The starting design was a minibinder of 80 residues, modelled against a peptidyl-prolyl cis-trans isomerase from Shewanella; the target chain used may be only one domain of it. Enzymes of this family speed the cis-trans flip of the peptide bond before proline. Everything below, structures and effects alike, was computed by a structure prediction model, and no binding was ever measured.

Target sequence: MKPYLSAMALLGLTACGGSDSSDTAPVEPTTPDMVISQCYNFETTMGDFVVGIDNVNMPITSENFSRYVDEGFYNNTIFHRIVNNFVNQGGGFSADLDKKATHGPIKNESSVGLKNEYGTIAMARTQVLDSATSQFFINISDNDDLDYPNQGGYAVFGKVVAGMEVVDMMNAVNTTNKTFKDGFIYSNVPVENIVVTQVSDISCPD

Starting design: DLEKLIKEAKKLIEEYIEKVKKQKTLEDKLKILLEMADELWDKYNLETQVRLKEDGELSIKVGLPNQMDGYWIEIEVPVD

Predicted complex (target, then binder):
Amino acid sequence: MKPYLSAMALLGLTACGGSDSSDTAPVEPTTPDMVISQCYNFETTMGDFVVGIDNVNMPITSENFSRYVDEGFYNNTIFHRIVNNFVNQGGGFSADLDKKATHGPIKNESSVGLKNEYGTIAMARTQVLDSATSQFFINISDNDDLDYPNQGGYAVFGKVVAGMEVVDMMNAVNTTNKTFKDGFIYSNVPVENIVVTQVSDISCPD
Amino acid sequence: DLEKLIKEAKKLIEEYIEKVKKQKTLEDKLKILLEMADELWDKYNLETQVRLKEDGELSIKVGLPNQMDGYWIEIEVPVD
Repeated sequence: MKPYLSAMALLGLTACGGSDSSDTAPVEPTTPDMVISQCYNFETTMGDFVVGIDNVNMPITSENFSRYVDEGFYNNTIFHRIVNNFVNQGGGFSADLDKKATHGPIKNESSVGLKNEYGTIAMARTQVLDSATSQFFINISDNDDLDYPNQGGYAVFGKVVAGMEVVDMMNAVNTTNKTFKDGFIYSNVPVENIVVTQVSDISCPD
Repeated sequence: DLEKLIKEAKKLIEEYIEKVKKQKTLEDKLKILLEMADELWDKYNLETQVRLKEDGELSIKVGLPNQMDGYWIEIEVPVD
């Protein structure tokens, strides 16, 4: 009886211990520090830039992106949607305006808490939270409304680590409505295609 | 508010839908839909993705320029 009651007295620390771990209900998760673990050079018709990705904090999202790169999927794709002071969006259409076939969708990891700050890269998706495939966008502003939990959040998985001036220059191009081969008319399409000619794995710059 | 702007643009969208219905060729229908996309942008600052499907359904997705296109509102209507 006493050894059992002593074990129950240790479980009585549950009342004390519970106060230590469960009292605070934070409004949102703490923002982790981004860890740049792998880098990719984007060669484009407007110049080169380098993206670093975080496969430590964003393993599902980063593996998905790396898979598309390793397959050469992003080669000869365009930035098909440019919104001034908001985003540069690409990774879904070829330079001949055809929608590329993708792998299945991935889980939305945006609850990890990386923020849609200027220069970060995040996954585009539909209203279905777990619907991201290949399309991504680069944030041209601090886009707080895209951060978890707002609309379920957009999953930031890296940032531009070199050549941000190229990305900024891309955001300033003239845009128009265009008919794509999927039968859609898209808005905010660059008048002259911004073509990603190659994405390649490189050593992260200092 | 996107829904408020769509409500304000409703008459314009309906007028373009009626113009599309009067066209005989896909090319002429797409020309009218490009004009609609331009006018929605010019007058309401609304972005669009517009598709005339092979079954004669018109899909119009409409959104704000500071919004990811996953949260755009879709209108589907027959035009054949």

The starting binder met the target through three stretches. On its second helix, Leu34 rested against the target's Asn177 and Ile185, Ala37 touched Asn177, and Asp38 hydrogen-bonded to Asn177. Its first strand, residues 47 to 51, ran along the target's 184–188 stretch, with backbone hydrogen bonds from Thr48 to the target's Ser187 and from Val50 to Ile185. Glu47, at the start of that strand, formed a salt bridge with the target's Arg81. Finally, a loop from Gln67 to Tyr71 carried Met68 into a largely greasy pocket lined by the target's Phe86, Phe137, Leu146 and Tyr154.

## Step 1: G70Q

The G70Q mutation is predicted to weaken binding severely, so the starting design remained the current lead. Gly70 sat in the binder's loop, where its backbone paired with the backbone of the target's Gln127. With glutamine there, the model could not settle on a placement for the binder, so no new contacts can be read. A likely reason is size: glycine has no side chain, and glutamine's had to fit close to the target.

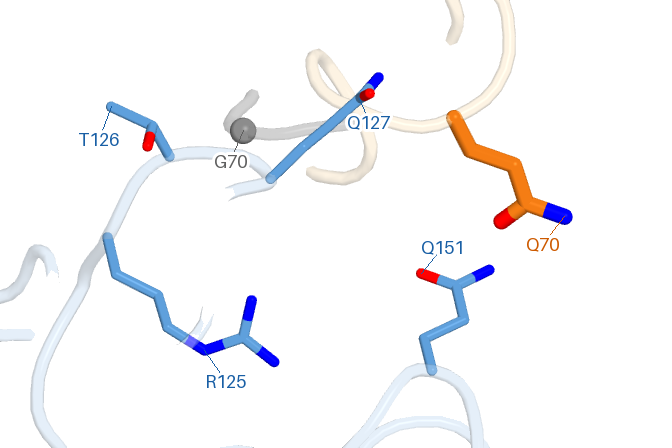
G70Q laid onto the earlier design's pose, with the old side chain in gray, the new one in orange and the target's Arg125, Thr126, Gln127 and Gln151 in blue. Each close-up shows one of several predicted models, with close polar atoms joined by dashes; the discussion ignores those that don't recur across predictions.

## Step 2: E47D

E47D is predicted to be beneficial, and the mutated design became the current lead. Glu47 had bridged to the target's Arg81 while also hydrogen-bonding to and resting on Asn188. Asp47 kept the negative charge on a shorter side chain. It still hydrogen-bonded to Asn188 and now lay against Ser187, but the salt bridge was absent from the model. The listed contacts therefore do not explain the gain; a closer fit of the shorter acid is only a possibility.

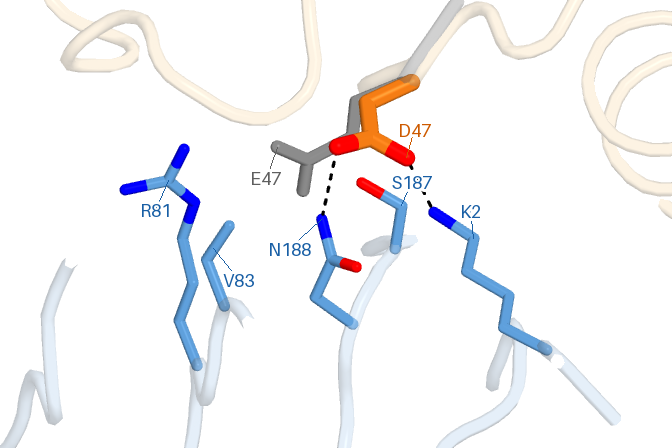
E47D beside the target's Lys2, Arg81, Val83, Ser187 and Asn188.

## Step 3: L34K

L34K is expected to hurt binding badly, and the current lead was kept. Leu34, on the binder's second helix, had nestled against the target's Asn177 and Ile185. The lysine variant gave no dependable placement, which leaves its contacts unknown. Leucine is greasy and suits a neighbor such as Ile185, whereas lysine brings a charge that probably paid a price for being placed there.

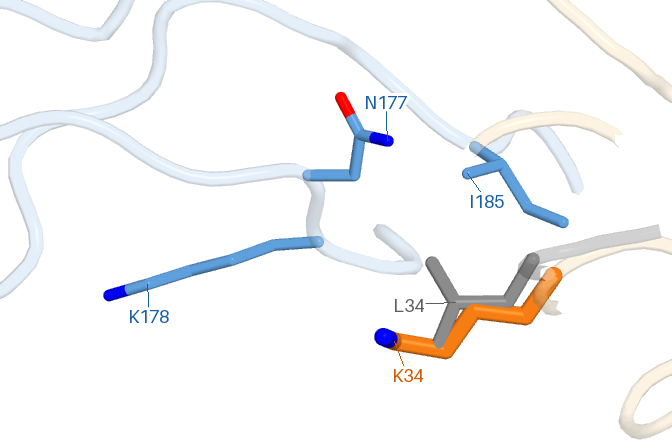
L34K beside the target's Asn177, Lys178 and Ile185.

## Step 4: R51L

With R51L, binding is predicted to be strongly impaired; the current lead did not change. Arg51 sat at the far end of the binder's first strand, its side chain lying across the target's Phe184. The leucine version yielded no trustworthy pose. Leucine can also cover a phenylalanine, so that one contact does not account for so large a loss. Arginine's charge and hydrogen-bonding ability may have mattered here.

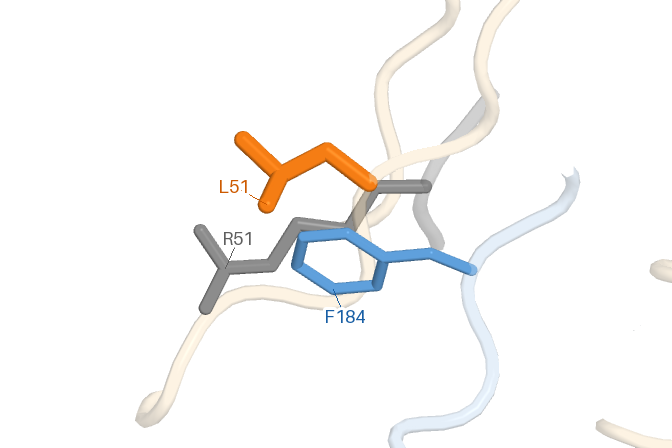
R51L laid onto the earlier design's pose, beside the target's Phe184.

## Step 5: G63E/M68F

The pair G63E/M68F is predicted to be highly damaging, and neither mutation was carried forward. Gly63, on the binder's second strand, had no lasting contact with the target. Met68 filled the pocket formed by the target's Phe86, Phe137, Leu146 and Tyr154. The model lost its grip on how the double mutant docked, so there is nothing to show whether Phe68 still entered the pocket. Because the two changes came together, the loss cannot be assigned to either.

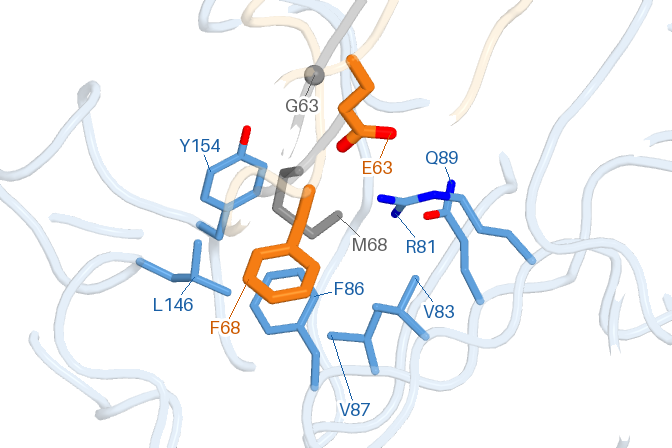
G63E and M68F laid onto the earlier design's pose, beside the target's Arg81, Val83, Phe86, Val87, Gln89, Leu146 and Tyr154.

## Step 6: W41Q

W41Q is predicted to be deleterious, and the current lead stayed in place. Trp41, on the binder's second helix, had made no lasting contact with the target, while Gln41 only brushed Asn177 and Asn188. Elsewhere, Asp47 regained its salt bridge with Arg81 and Gln49 reached Phe184. In exchange, Thr48 lost its backbone pairing with Ser187, and Gln67 its backbone hydrogen bond to Arg81. Giving up a large aromatic surface for a smaller polar one may have unsettled the way the binder sat.

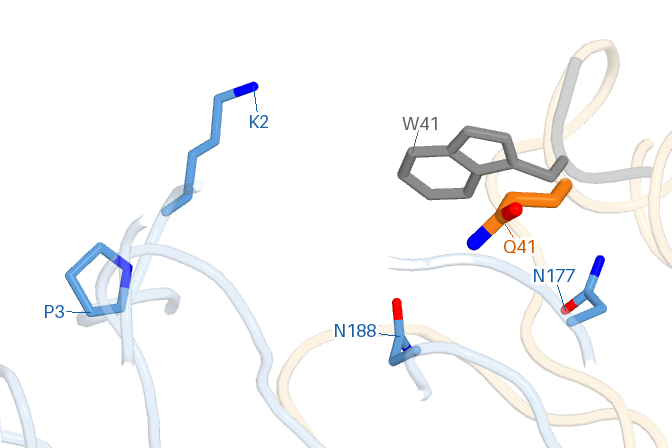
W41Q beside the target's Lys2, Pro3, Asn177 and Asn188.

## Step 7: R51F/Y71T

Together, R51F/Y71T are predicted to weaken binding drastically, leaving the current lead untouched. Arg51 had covered the target's Phe184. Tyr71, in the binder's loop, had lain against Gln127, Gln151 and Tyr154, and its side chain had hydrogen-bonded to Arg125 and to the backbone of Gln151. No reliable arrangement emerged for the double mutant. Threonine is much smaller than tyrosine and has no ring, so lost coverage is a plausible part of the cost, but the pair cannot be separated.

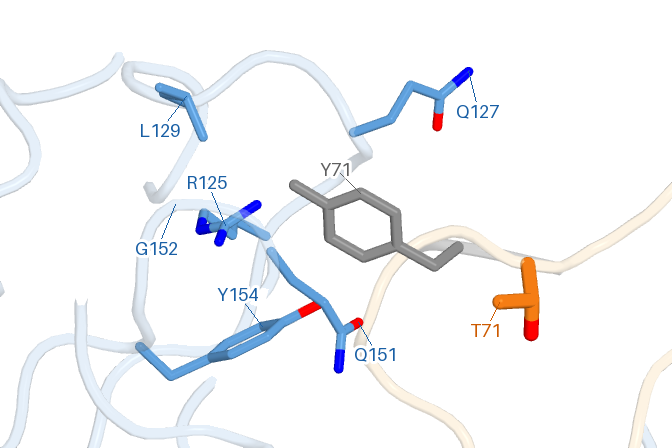
Y71T laid onto the earlier design's pose, beside the target's Arg125, Gln127, Leu129, Gln151, Gly152 and Tyr154.

## Step 8: Q67K

Q67K is predicted to be very damaging to binding, so Gln67 was retained in the current lead. This loop residue had used its backbone to hydrogen-bond to the target's Arg81. After the mutation, the model offered no credible position for the binder. Since lysine has a backbone too, the side chain is the likelier problem: it put a positive charge near an arginine, and like charges repel.

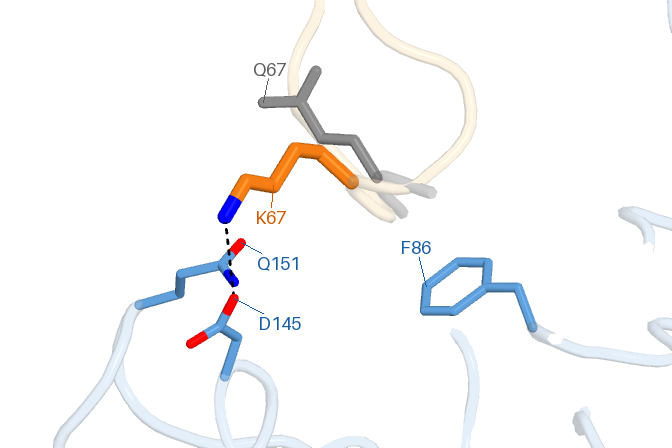
Q67K beside the target's Phe86, Asp145 and Gln151.

## Step 9: A37M/D69N

The combination A37M/D69N is predicted to improve binding, and both mutations entered the current lead. On the binder's second helix, Ala37 had touched only the target's Asn177; the longer Met37 covered Asn177, Ile185 and Ser187. In the loop, Asp69 had grazed Arg81, while Asn69 lightly met Gln89, Arg125, Thr126, Gln127 and Gln135. The whole binder also shifted: Trp41 now leaned on Asn188, and Asp47 bridged to Arg81, while Val50 lost its packing against Ile185. Extra greasy surface at position 37 probably helped, though the two mutations were never tested apart.

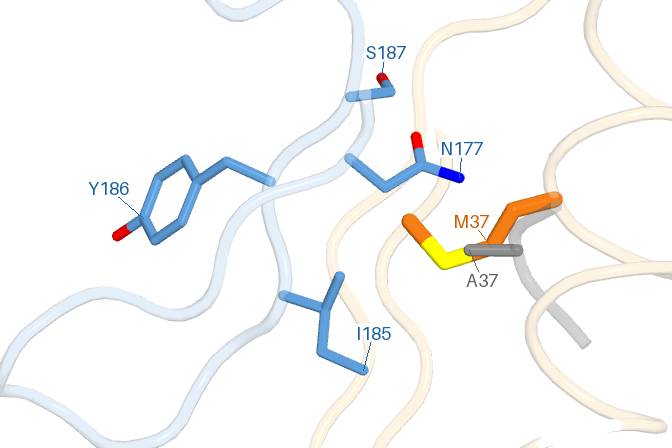
A37M beside the target's Asn177, Ile185, Tyr186 and Ser187.

## Step 10: S59Y/G70L

S59Y/G70L is predicted to impair binding, and the current lead was left alone. Ser59, on the binder's second strand, lay against the target's Phe184, and so did Tyr59. Gly70 had lightly touched Arg125, Thr126 and Gln127; Leu70 lightly touched Gln127 and Gln151 instead. These contacts show little reason for the loss. Bulk at position 70 is one candidate, but the larger residue at 59 could equally be at fault.

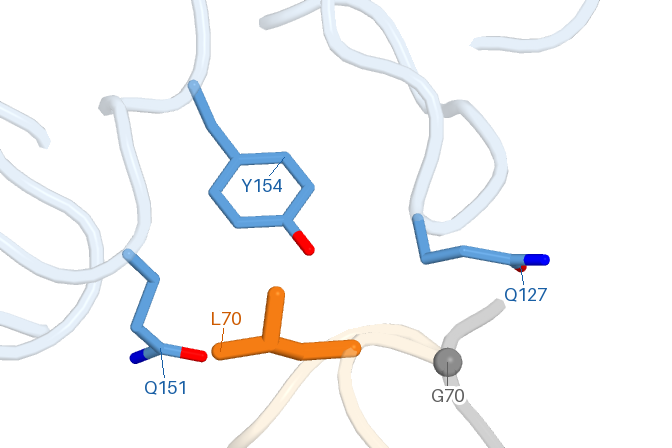
G70L with the old binder laid onto the new pose, beside the target's Gln127, Gln151 and Tyr154.

## Step 11: R51L

Tried again, now on the changed current lead, R51L is predicted to be disadvantageous, and Arg51 was kept. This time the variant docked clearly. Arg51 had rested on the target's Gly183 and Phe184, and its side chain had hydrogen-bonded to the backbone of Asp182. Leu51 kept the first two contacts and lost the third, while Met68 gained contact with Gln89. Leucine's side chain cannot hydrogen-bond, which probably explains at least part of the loss.

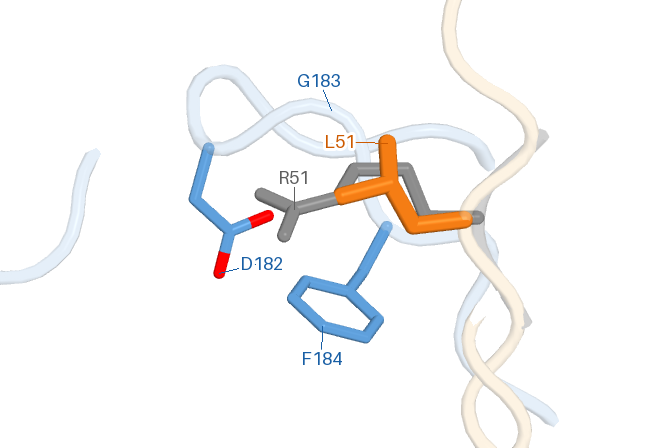
R51L beside the target's Asp182, Gly183 and Phe184.

## Step 12: L34D

L34D is expected to hurt binding, and the current lead held. Leu34 had been pressed against the target's Ile185; Asp34 gave that up for a hydrogen bond to Asn177. Farther away, Arg51 lost its hydrogen bond to the backbone of Asp182, Ser59 its contact with Phe184, and Met68 its backbone hydrogen bond to Tyr154. The new polar contact apparently did not repay the loss of a greasy one beside isoleucine.

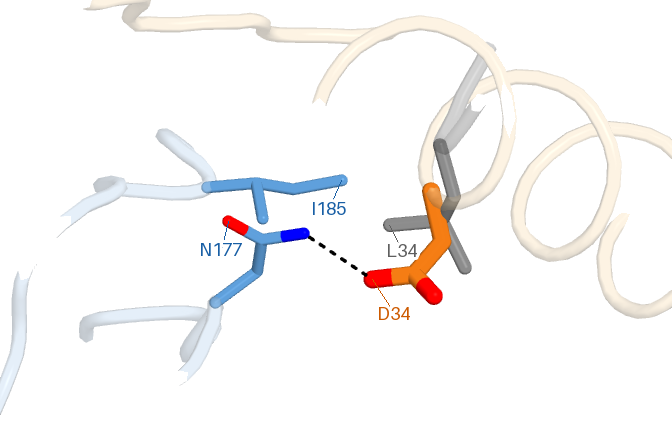
L34D beside the target's Asn177 and Ile185.

## Step 13: W41D

A predicted weakening of binding followed W41D, and Trp41 stayed in the current lead. In the shifted pose, the tryptophan had lain against the target's Val83 and Asn188. Asp41 made no lasting contact with the target at all. In the loop, Asn69 picked up Arg125 while Met68 lost Leu146. As with glutamine earlier, a small polar side chain could not replace the broad aromatic surface, which is the likely cost.

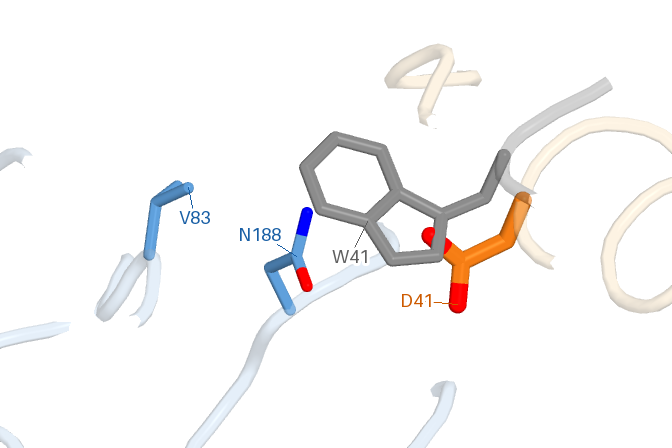
W41D beside the target's Val83 and Asn188.

## Step 14: M68F

M68F is predicted to strengthen binding greatly, and it joined the current lead. Phe68 filled the same pocket as Met68, against the target's Phe86, Val87, Ala124, Phe137, Leu146 and Tyr154. Residue 68 lost its backbone hydrogen bonds to Arg125 and Tyr154. Nearby, however, Pro65 came to rest on Phe86, and Asn66 hydrogen-bonded to Asp145 and, through its backbone, to Gln151. An aromatic ring probably suits a pocket rich in aromatic residues. The result also casts suspicion on G63E in the earlier failed pair, though the rest of the design had changed since then.

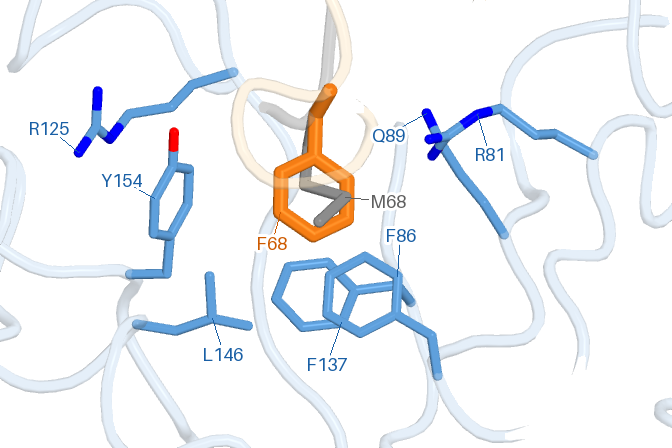
M68F beside the target's Arg81, Phe86, Gln89, Arg125, Phe137, Leu146 and Tyr154.

## Step 15: F68S

F68S is predicted to be severely deleterious, and Phe68 was kept. Ser68 lost every contact Phe68 had made in the pocket and retained only a backbone pairing with the target's Arg125. Asn66 lost its hydrogen bond to Asp145, and Asn69 lost both its backbone pairing with Arg125 and its contact with Thr126. Serine is small and polar, so it most likely left the greasy pocket unfilled.

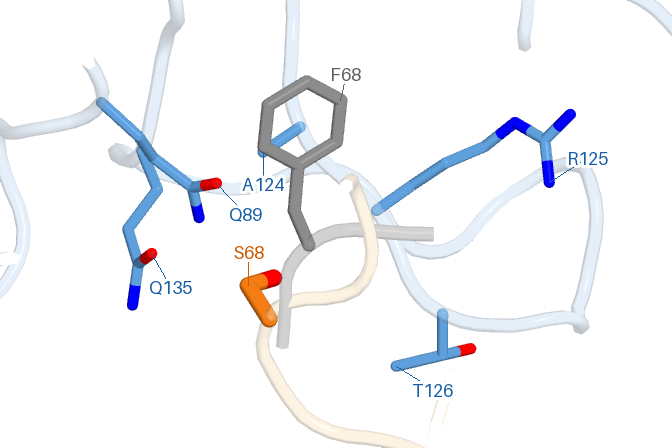
F68S with the old binder laid onto the new pose, beside the target's Gln89, Ala124, Arg125, Thr126 and Gln135.

## The final design

The overall best was the design reached with M68F. It differed from the start by E47D, A37M, D69N and M68F, and is predicted to bind far more strongly than the starting design.

Final design: DLEKLIKEAKKLIEEYIEKVKKQKTLEDKLKILLEMMDELWDKYNLDTQVRLKEDGELSIKVGLPNQFNGYWIEIEVPVD

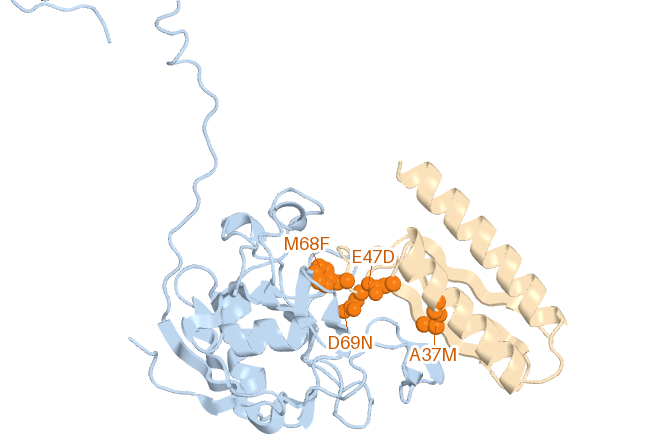
The whole final complex, with the target in pale blue, the binder in pale orange and the side chains that differ from the start as orange spheres.

## What this target wants from a binder

Above all, the predictions favored a large greasy side chain at binder position 68, in the pocket around the target's Phe86, Phe137, Leu146 and Tyr154. Phenylalanine did better than methionine, and serine failed.

The binder's second helix needed greasy surface too. Leucine at 34 suited the target's Ile185, and both charged replacements lost. Tryptophan at 41 outdid glutamine and aspartate. Methionine at 37 looked helpful, but it shares its credit with asparagine at 69.

Along the first strand, aspartate was preferred to glutamate at 47, near the target's Arg81 and Asn188, for reasons the contacts leave open. Arginine at 51 was favored over leucine in two backgrounds, plausibly for its hydrogen bond to the backbone of Asp182.

In the loop, the predictions advised against lysine at 67, close to Arg81, and against glutamine at 70. Leucine at 70 is doubtful, since it was tried only alongside S59Y. Tyrosine at 71 made good contacts and seems worth keeping, though it was replaced only together with Arg51. Glutamate at 63 is best treated with caution for the same reason: it was never tested alone.